Designing a minibinder for a Rad52/59/22 domain protein

The target was a DNA repair protein Rad52/59/22 domain-containing protein from Desulfonema limicola, possibly represented here by a single domain.

Target sequence: MTGNPLPYFNLEDLGKPFAEDDIEWRVQRAGVSGNRPWAMVLAYVTNRAIMERLDKIVGPENWQNDYKAGPEGGTLCGLSIKIGSEWITKWDGAEKTNIEAVKGALSGSMKRSAVHWGIGRYLYKLEATFAIITPNGKYYQKEKKNQYPSFKWNPPNLPAWAVATPEESQTAPKSYNSQKQSAQQDTPGKTMIDEVQHRILEDAITNLSILNKLDKAQFRTRVRAFCMKKWGINNWWRNNRPGIDVENYNILMNKLGEFAIKMKQEEQEDKATVSNAHMKGTKASYEMDNLASHPHHDRIGDA

The site comprised strand residues Arg29, Val32, Ser33, Arg36, Trp38 and Met40, together with loop residues Glu127 to Thr134 and Pro156 to Pro159.

The 72-residue binder began as this sequence: SIVKFIDKLFGLSPKQRRIFERMEKHEIFRNILEIIEDLYKKGEISRKELRSFLDQAMRNFLSDERKKEKEE

Folding the sequences together gives this model.
Amino acid sequence: MTGNPLPYFNLEDLGKPFAEDDIEWRVQRAGVSGNRPWAMVLAYVTNRAIMERLDKIVGPENWQNDYKAGPEGGTLCGLSIKIGSEWITKWDGAEKTNIEAVKGALSGSMKRSAVHWGIGRYLYKLEATFAIITPNGKYYQKEKKNQYPSFKWNPPNLPAWAVATPEESQTAPKSYNSQKQSAQQDTPGKTMIDEVQHRILEDAITNLSILNKLDKAQFRTRVRAFCMKKWGINNWWRNNRPGIDVENYNILMNKLGEFAIKMKQEEQEDKATVSNAHMKGTKASYEMDNLASHPHHDRIGDA
Amino acid sequence: SIVKFIDKLFGLSPKQRRIFERMEKHEIFRNILEIIEDLYKKGEISRKELRSFLDQAMRNFLSDERKKEKEE
């Protein structure tokens, strides 16, 4: 053990319960009984809450994610924490699926690697249970052809041992809705992203860098430059404040998705040993303006 | 009735029976109990799963009752 006299943080605090707002519910199974839809659901910690917990307990410069393509196209996440002078990494992965599941694979792999550090591990003691089906439910389940209709639902309550105390909740995020602006004002440019959208964007950037064997920090910088050029946005997120609205965020996410699709098509062509392989490395590989490989300084030392 | 079915399988205490009787009168929780029973009778869940789902439903019901008492 490296004996680091200070600073000190207690890693056991990573495993403390999370507030209800930090927990999201996912359908594990759904069906019908007679004419009544039903859903069995599981609780998960949001990626936002995982990152906030890490920031608070170990410090934002003392943890990082790395993503790698797994065998057969799955996604592996390595969650690293600096302890003393050393970085320790714990790996896990999420299912390989087609590319439109990028958000799910990134989210799942991070959640699984976080469990290795104890974050959210207590929720894995819960078994799936039935949701409360109600027309005014917080969650929506899209119909599945020949199996069940669409329906809305609310999650069940957590058992008492799984509920965070007020002290464990940490400062709840400032009410995102403490100012219910004229509720009829869903103006597209005024609705800013929330913390979940921010983490999904960061996770997507990470996954695309892994899938394309690009330096993550450099790729992130190119995405930031695209946002600056396109919308004049310096930071899409800083000091717990969003800098990009939902509409522009959705455009950005679509652009990243289009990039991922093109890279997957090029990967298949390379395996087929196309007769003109030098053509594959040309400009046609990219759609986003500044995501083309144009590193002004590409001197990327490791660490 | 659903309570009799559960009692026959697991042998409910008087306290547990009264809780399930209250659940049966509650529209939402009655529907949950009926769904669980249907899935078990169709062989889609095991006896162990049946017990687990009933325990979870009972705990959710009691928690919901506590919340409504506080909201008064």
């Amino acid at each position: 053990m490296t004996g680091n006299p200070l600073p000190y943080f207690n890693l056991e605090d990573l495993g403390k319960p999370f507030a209800e707002d930090d927990i999201e519910w996912r359908v594990q199974r759904a069906g019908v009984s007679g004419n009544r839809p039903w859903a069995m659901v599981l609780a998960y910690v949001t990626n936002r809450a995982i990152m906030e917990r890490l920031d608070k307990i170990v410090g934002p410069e003392n943890w990082q994610n790395d993503y790698k393509a797994g065998p057969e196209g799955g996604t592996l996440c390595g969650l690293s924490i600096k302890i003393g002078s050393e970085w320790i990494t714990k790996w896990d992965g999420a299912e390989k699926t087609n590319i439109e599941a990028v958000k799910g694979a990134l989210s799942g792999s991070m959640k699984r690697s976080a469990v290795h550090w104890g974050i959210g591990r207590y929720l894995y003691k819960l078994e799936a249970t039935f949701a409360i089906i109600t027309p005014n439910g917080k969650y929506y389940q899209k119909e599945k052809k020949n199996q069940y209709p669409s329906f809305k639902w609310n999650p069940p309550n957590l058992p008492a041992w799984a509920v965070a105390t007020p002290e464990e909740s940490q400062t709840a995020p400032k009410s995102y809705n403490s100012q219910k602006q004229s509720a009829q004002q869903d103006t597209p440019g005024k609705t800013m992203i929330d913390e979940v959208q921010h983490r999904i964007l960061e996770d997507a950037i990470t996954n695309l860098s892994i899938l394309n064997k690009l330096d993550k920090a450099q790729f992130r910088t190119r995405v930031r430059a695209f946002c600056m050029k396109k919308w004049g946005i310096n930071n899409w997120w800083r000091n717990n404040r969003p800098g990009i609205d939902v509409e522009n965020y959705n455009i950005l996410m679509n652009k990243l998705g289009e990039f991922a699709i093109k890279m997957k098509q090029e990967e298949q062509e390379d395996k087929a040993t196309v007769s003109n392989a030098h053509m594959k490395g040309t400009k046609a590989s990219y759609e986003m303006d500044n995501l083309a490989s144009h590193p002004h300084h590409d001197r990327i030392g490791d660490a | 009735s659903i309570v009799k079915f559960i009692d026959k399988l697991f042998g409910l205490s008087p306290k547990q029976r009264r809780i399930f009787e209250r659940m049966e009168k509650h529209e939402i929780f009655r529907n949950i109990l009926e769904i669980i029973e249907d899935l078990y009778k169709k062989g889609e869940i095991s006896r162990k799963e049946l017990r687990s789902f009933l325990d979870q439903a009972m705990r959710n019901f009691l928690s919901d009752e506590r919340k409504k008492e506080k909201e008064e």

All structures and binding effects were computed, and none was measured. Each mutant was made from the best design so far, called the parent, and compared with it. Mutations always refer to the binder.

The mutation p.Asp64Gln, in helix 4, left computed binding about the same. Like the starting design, the mutant could not be placed reliably on the target, so removing this charge revealed no contacts. The parent was kept.

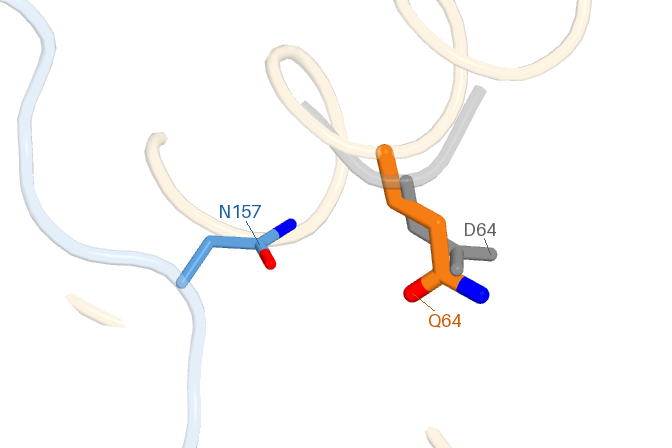
p.Asp64Gln is shown near target Asn157, with the old side chain in gray, the new one in orange and target residues in blue. Throughout, dashed lines are the polar contacts of just the one model drawn; some don't hold up in repeat predictions, and the text doesn't count them.

In helix 3, p.Leu39Ile ranked about level with the parent. Moving the branch point of this hydrophobic side chain left the binder's placement uncertain, and the change was dropped.

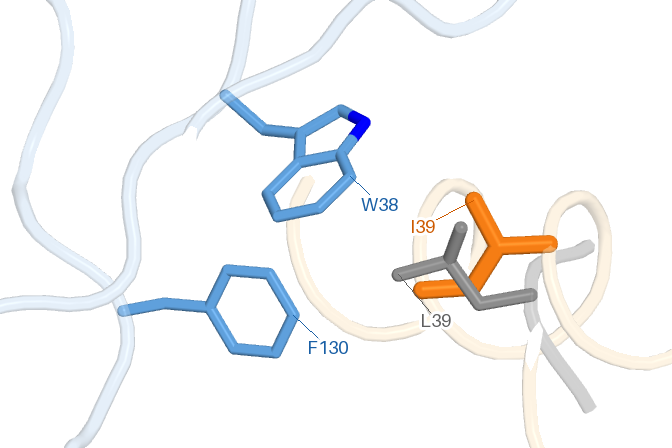
p.Leu39Ile is shown with target Trp38 and Phe130.

Also in helix 3, p.Ile28Glu was predicted to improve binding greatly. The binder now took up a defined position, with Glu28 lying against target Ile132 and hydrogen bonding to Thr134. Glutamate offers a short hydrocarbon stem and a polar tip, which plausibly suited these neighbors better than a wholly nonpolar isoleucine. This mutant became the parent.

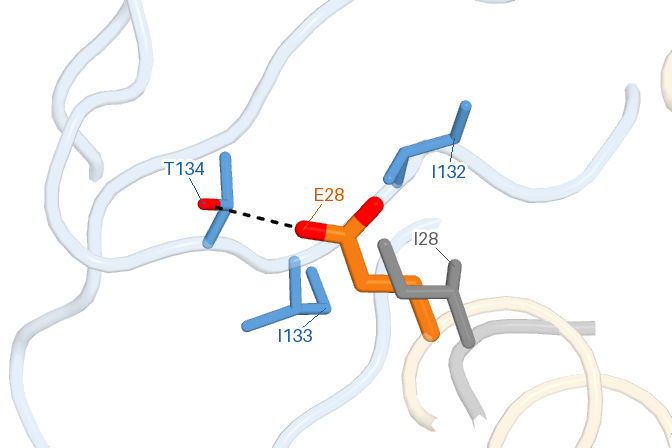
p.Ile28Glu is shown with target Ile132, Ile133 and Thr134.

The combination of p.Asn31His in helix 3 with p.Asn60Ser and p.Lys67Arg in helix 4 scored far below the parent. His31 preserved the hydrogen bond and packing with target Arg36 and added contacts with Ile133 and the Pro37 backbone. However, the shorter Ser60 gave up packing on target Pro156 and a hydrogen bond to Asn157, while Arg67 only grazed Asn157, to which the lysine had bonded. A looser hold on this loop may explain the decline, although no mutation was tested alone. The parent stayed.

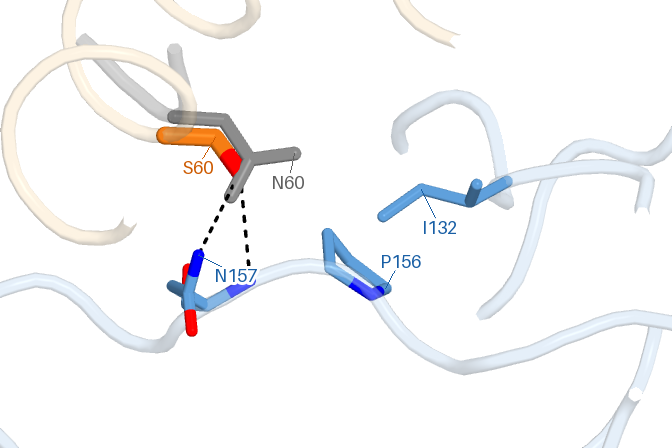
p.Asn60Ser is shown with target Ile132, Pro156 and Asn157.

With p.Glu28Ile, p.Gln56Asn and p.Lys67Ser, computed binding went down sharply, and the defined placement vanished. In the parent, binder Gln56 and Lys67 had hydrogen bonded to target Thr129 and Asn157, respectively, and both replacements were shorter. Restoring Ile28 may have been enough by itself, since it undid the mutation that had first positioned the binder. The mutant was discarded.

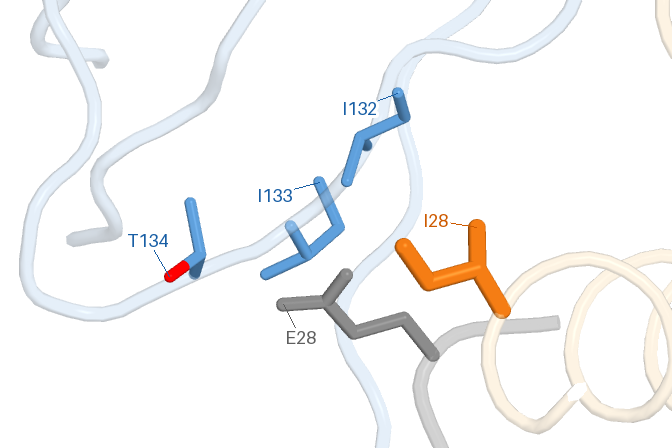
p.Glu28Ile is shown with target Ile132, Ile133 and Thr134.

Together, p.Glu28Met and p.Phe29Tyr were predicted to be very harmful and were not retained. Again no dependable binding mode emerged. Binder Phe29 had only brushed target Ile132, whereas Glu28 had engaged both Ile132 and Thr134. Methionine has comparable reach but no carboxylate, suggesting that length alone was insufficient, though the tyrosine could also have contributed.

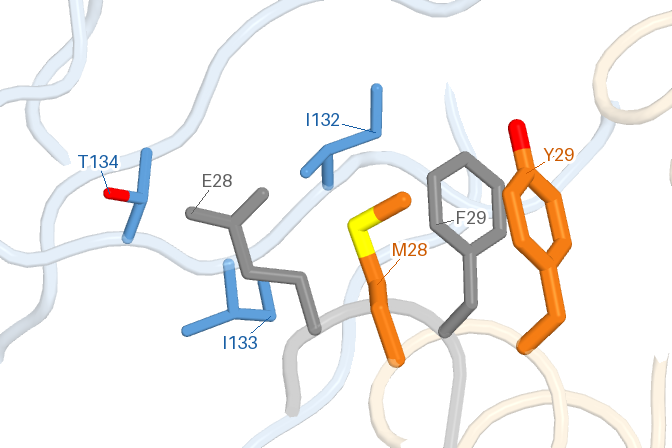
p.Glu28Met and p.Phe29Tyr are shown with target Ile132, Ile133 and Thr134.

A mutant carrying p.Leu39Lys, p.Phe53Ile and p.Gln56Trp ranked far lower than the parent. Its position on the target was unresolved. Binder Leu39 had rested on target Trp38 and Phe130, and binder Phe53, in helix 4, on Met40 and Phe130. The mutations put a charge beside this hydrophobic patch, removed a ring from it, and replaced the glutamine bonded to target Thr129 with a bulky indole. Any of these could have mattered, and none was kept.

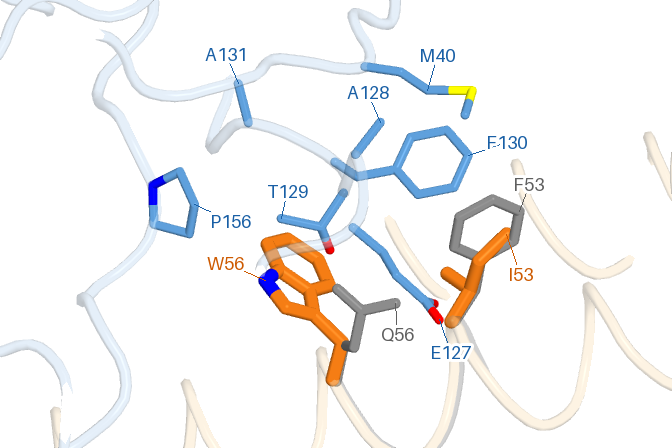
p.Gln56Trp and p.Phe53Ile are overlaid on the parent's pose, with target residues including Met40, Thr129 and Phe130.

The set p.Leu39Arg, p.Glu44Leu and p.Phe53Gln was predicted to impair binding. Arg39 still met target Trp38 but lost Phe130, and Gln53 met Phe130 but lost Met40. In the binder's loop, Glu44 had scarcely reached target Arg29, and leucine found no lasting partner. Farther away, binder Asn60 exchanged its hold on target Asn157 for a hydrogen bond to Thr129. Thinner hydrophobic packing was a possible cause, but the effects could not be separated. The parent remained.

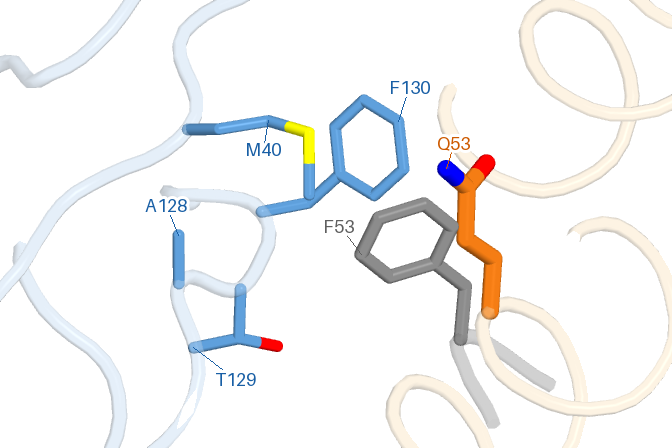
p.Phe53Gln is shown with target Met40, Ala128, Thr129 and Phe130.

Pairing p.Glu49Lys with p.Phe53Gln, both in helix 4, made computed binding go up. Glu49 had lacked a steady partner, whereas Lys49 packed against target Glu127 and formed a salt bridge with it. Gln53 now hydrogen bonded to target Glu127, Thr129 and the Ala128 backbone while packing on Thr129 and Phe130, although binder Gln56 lost its bond to Thr129. An amide can both donate and accept hydrogen bonds, which suits such a polar loop. The same glutamine had made none of these bonds in the previous mutant, so its surroundings evidently mattered. Both mutations were carried forward.

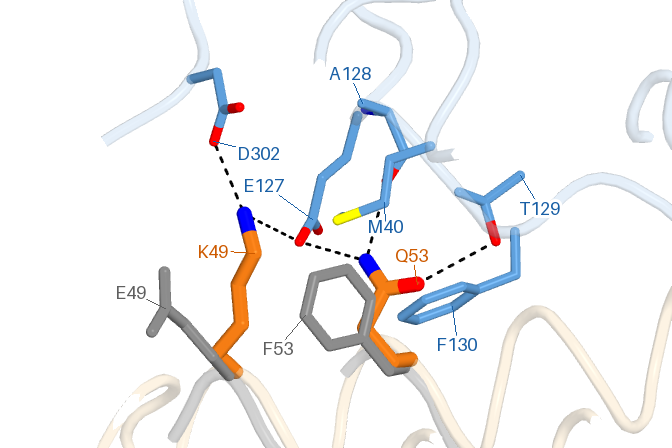
p.Phe53Gln and p.Glu49Lys are shown with target residues including Glu127, Ala128, Thr129 and Phe130.

Shortening two acidic residues in helix 3, through p.Glu28Asp and p.Glu34Asp, gave a mutant that scored below the parent. Asp28 still touched target Ile132 but no longer bonded to Thr134. Asp34 retained both the packing and the salt bridge with target Arg36, and binder Lys49 stopped packing on Glu127. These contacts did not establish which mutation was responsible, and both were dropped.

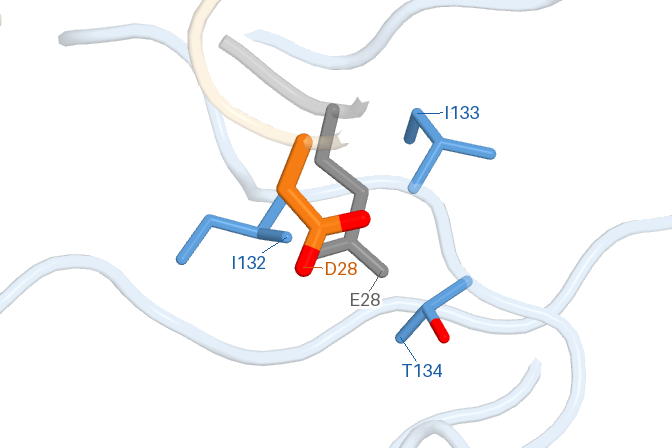
p.Glu28Asp is shown with target Ile132, Ile133 and Thr134.

The triple mutant p.Ile35Thr, p.Ile45Phe and p.Ser63Ile scored above the parent. In helix 3, Thr35 kept the isoleucine's packing on target Ser33 and Trp38, added Phe130, and hydrogen bonded to Arg36. Threonine is branched like isoleucine but carries a hydroxyl, a reasonable match for this mixed surface. In the binder's loop, Ile45 had only skimmed target Arg29, whereas Phe45 lay on Met40 and Phe130, perhaps replacing the aromatic packing once supplied by binder Phe53. Ile63, in helix 4, touched target Asn157 as serine had. Some packing was lost elsewhere, including that of binder Ile32 on target Ile132. The credit belonged to the set, which became the parent.

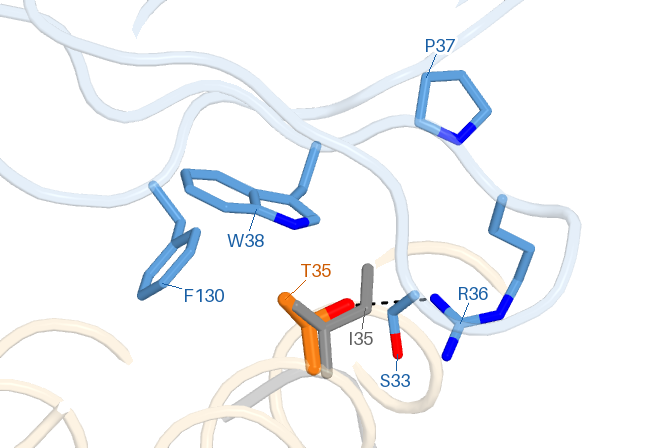
p.Ile35Thr is shown with target Ser33, Arg36, Pro37, Trp38 and Phe130.

On its own, p.Glu28Asp was predicted to be harmless, though it brought no clear gain and was not adopted. Aspartate again kept the contact with target Ile132 and lost the bond to Thr134. That bond therefore seemed dispensable here, and the acidic character of the residue may have mattered more. The result also cast suspicion on p.Glu34Asp in the earlier pair, although the parents differed.

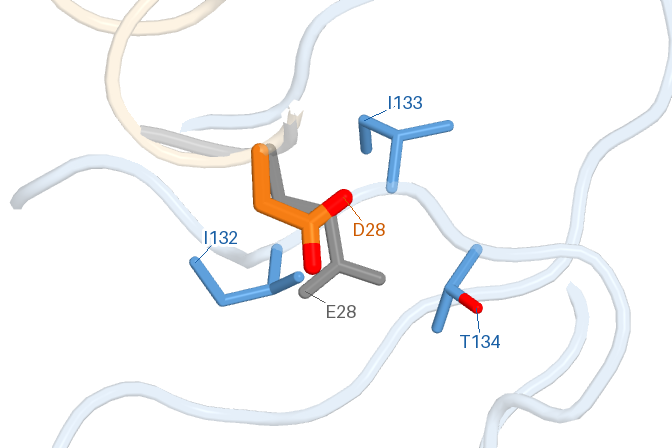
p.Glu28Asp is shown beside target Ile132, Ile133 and Thr134.

Computed binding went down steeply with p.Ile32Gly, p.Thr35Leu and p.Gln53Asp, and the binder no longer had a reliable placement. Glycine removed a side chain that had rested on target Phe130 and may have destabilized helix 3. Leucine lacked the hydroxyl for bonding to target Arg36, and aspartate put a negative charge where glutamine had bonded to Glu127. Each was a plausible liability, and the parent stood.

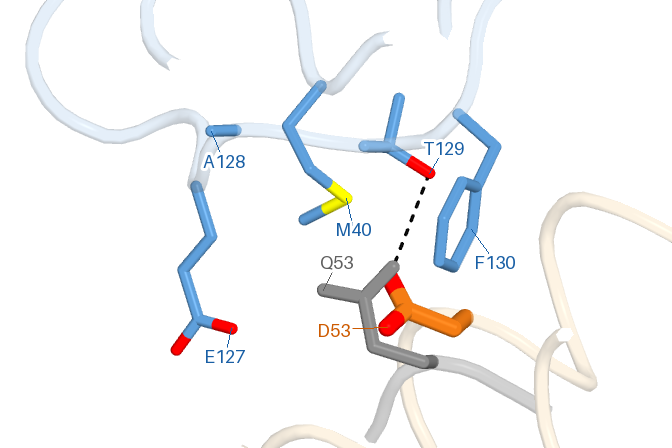
p.Gln53Asp is shown with target Met40, Glu127, Ala128, Thr129 and Phe130.

The pair p.Ile32Tyr and p.Gln53His ranked much lower than the parent and was set aside. Tyr32 kept the packing on target Phe130 and added a bond to its backbone and contact with Ile132. His53, however, retained only Phe130, losing all of the glutamine's hydrogen bonds. Binder Thr35 also left target Phe130, and binder Phe45 left Met40. The new contacts apparently did not offset these losses, though either ring could have disturbed the fit.

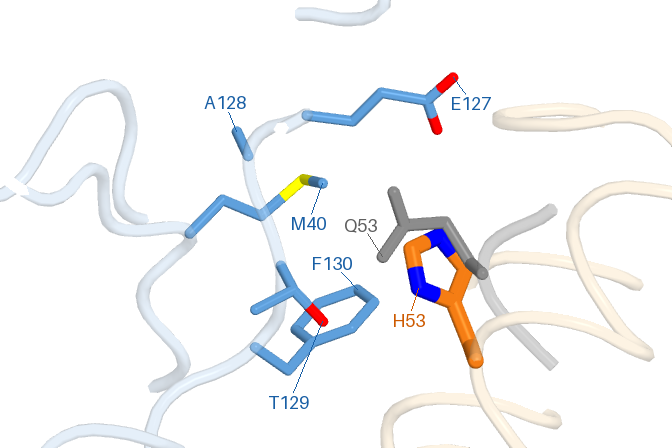
p.Gln53His is shown with target Met40, Glu127, Ala128, Thr129 and Phe130.

The single mutation p.Gln53Ile was predicted to be harmful. Isoleucine packed on target Met40 and Phe130 but could not hydrogen bond to Glu127, Ala128 or Thr129. Binder Ile36 and Phe45 lost contact with Phe130, with Phe45 gaining Trp38. This comparison isolated position 53 and suggested that, in this parent, the glutamine's polar network was worth more than nonpolar packing. Gln53 stayed.

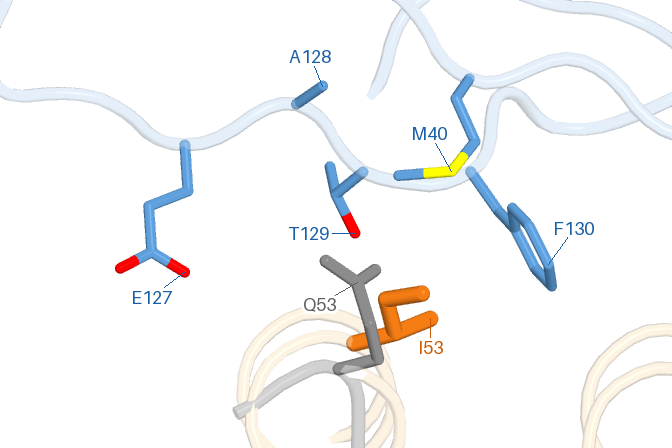
p.Gln53Ile is shown with target Met40, Glu127, Ala128, Thr129 and Phe130.

The best design thus carried p.Ile28Glu, p.Ile35Thr, p.Ile45Phe, p.Glu49Lys, p.Phe53Gln and p.Ser63Ile. It ranked far higher than the start and had a confidently predicted interface.

Final sequence: SIVKFIDKLFGLSPKQRRIFERMEKHEEFRNILETIEDLYKKGEFSRKKLRSQLDQAMRNFLIDERKKEKEE

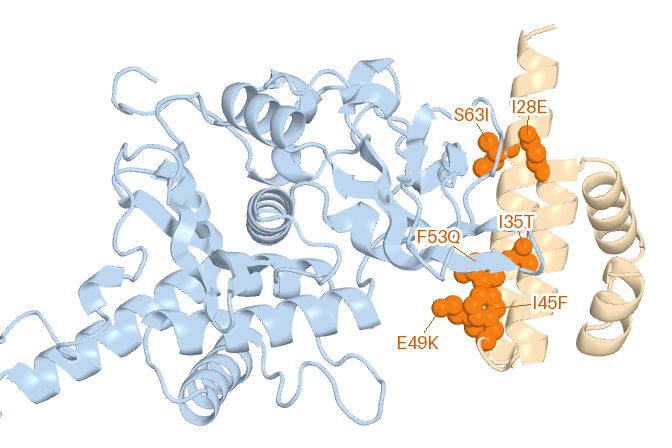
The final complex is shown with the target in pale blue, the binder in pale orange and side chains that differ from the start as orange spheres.

Overall, the predictions favored hydrophobic cover for target Trp38, Met40 and Phe130, shared among binder Ile32, Ile36, Leu39 and Phe45, with polar residues around it. The best-supported choices were an acidic residue at binder position 28, beside target Ile132, and glutamine at 53, bonding to target Glu127, Ala128 and Thr129. Binder Asn31, Glu34 and Thr35 engaged target Arg36, while Asn60 and Lys67 hydrogen bonded to target Asn157, although their individual contributions were untested. The value of binder Lys49 was uncertain, since it ended up near the like charge of target Arg29 without its earlier salt bridge.

The predictions disfavored isoleucine at binder position 28 and at 53. On weaker evidence from combined mutations, they also argued against methionine at 28, a positive charge at 39, glycine or tyrosine at 32, aspartate or histidine at 53, and shorter side chains at 34, 60 and 67.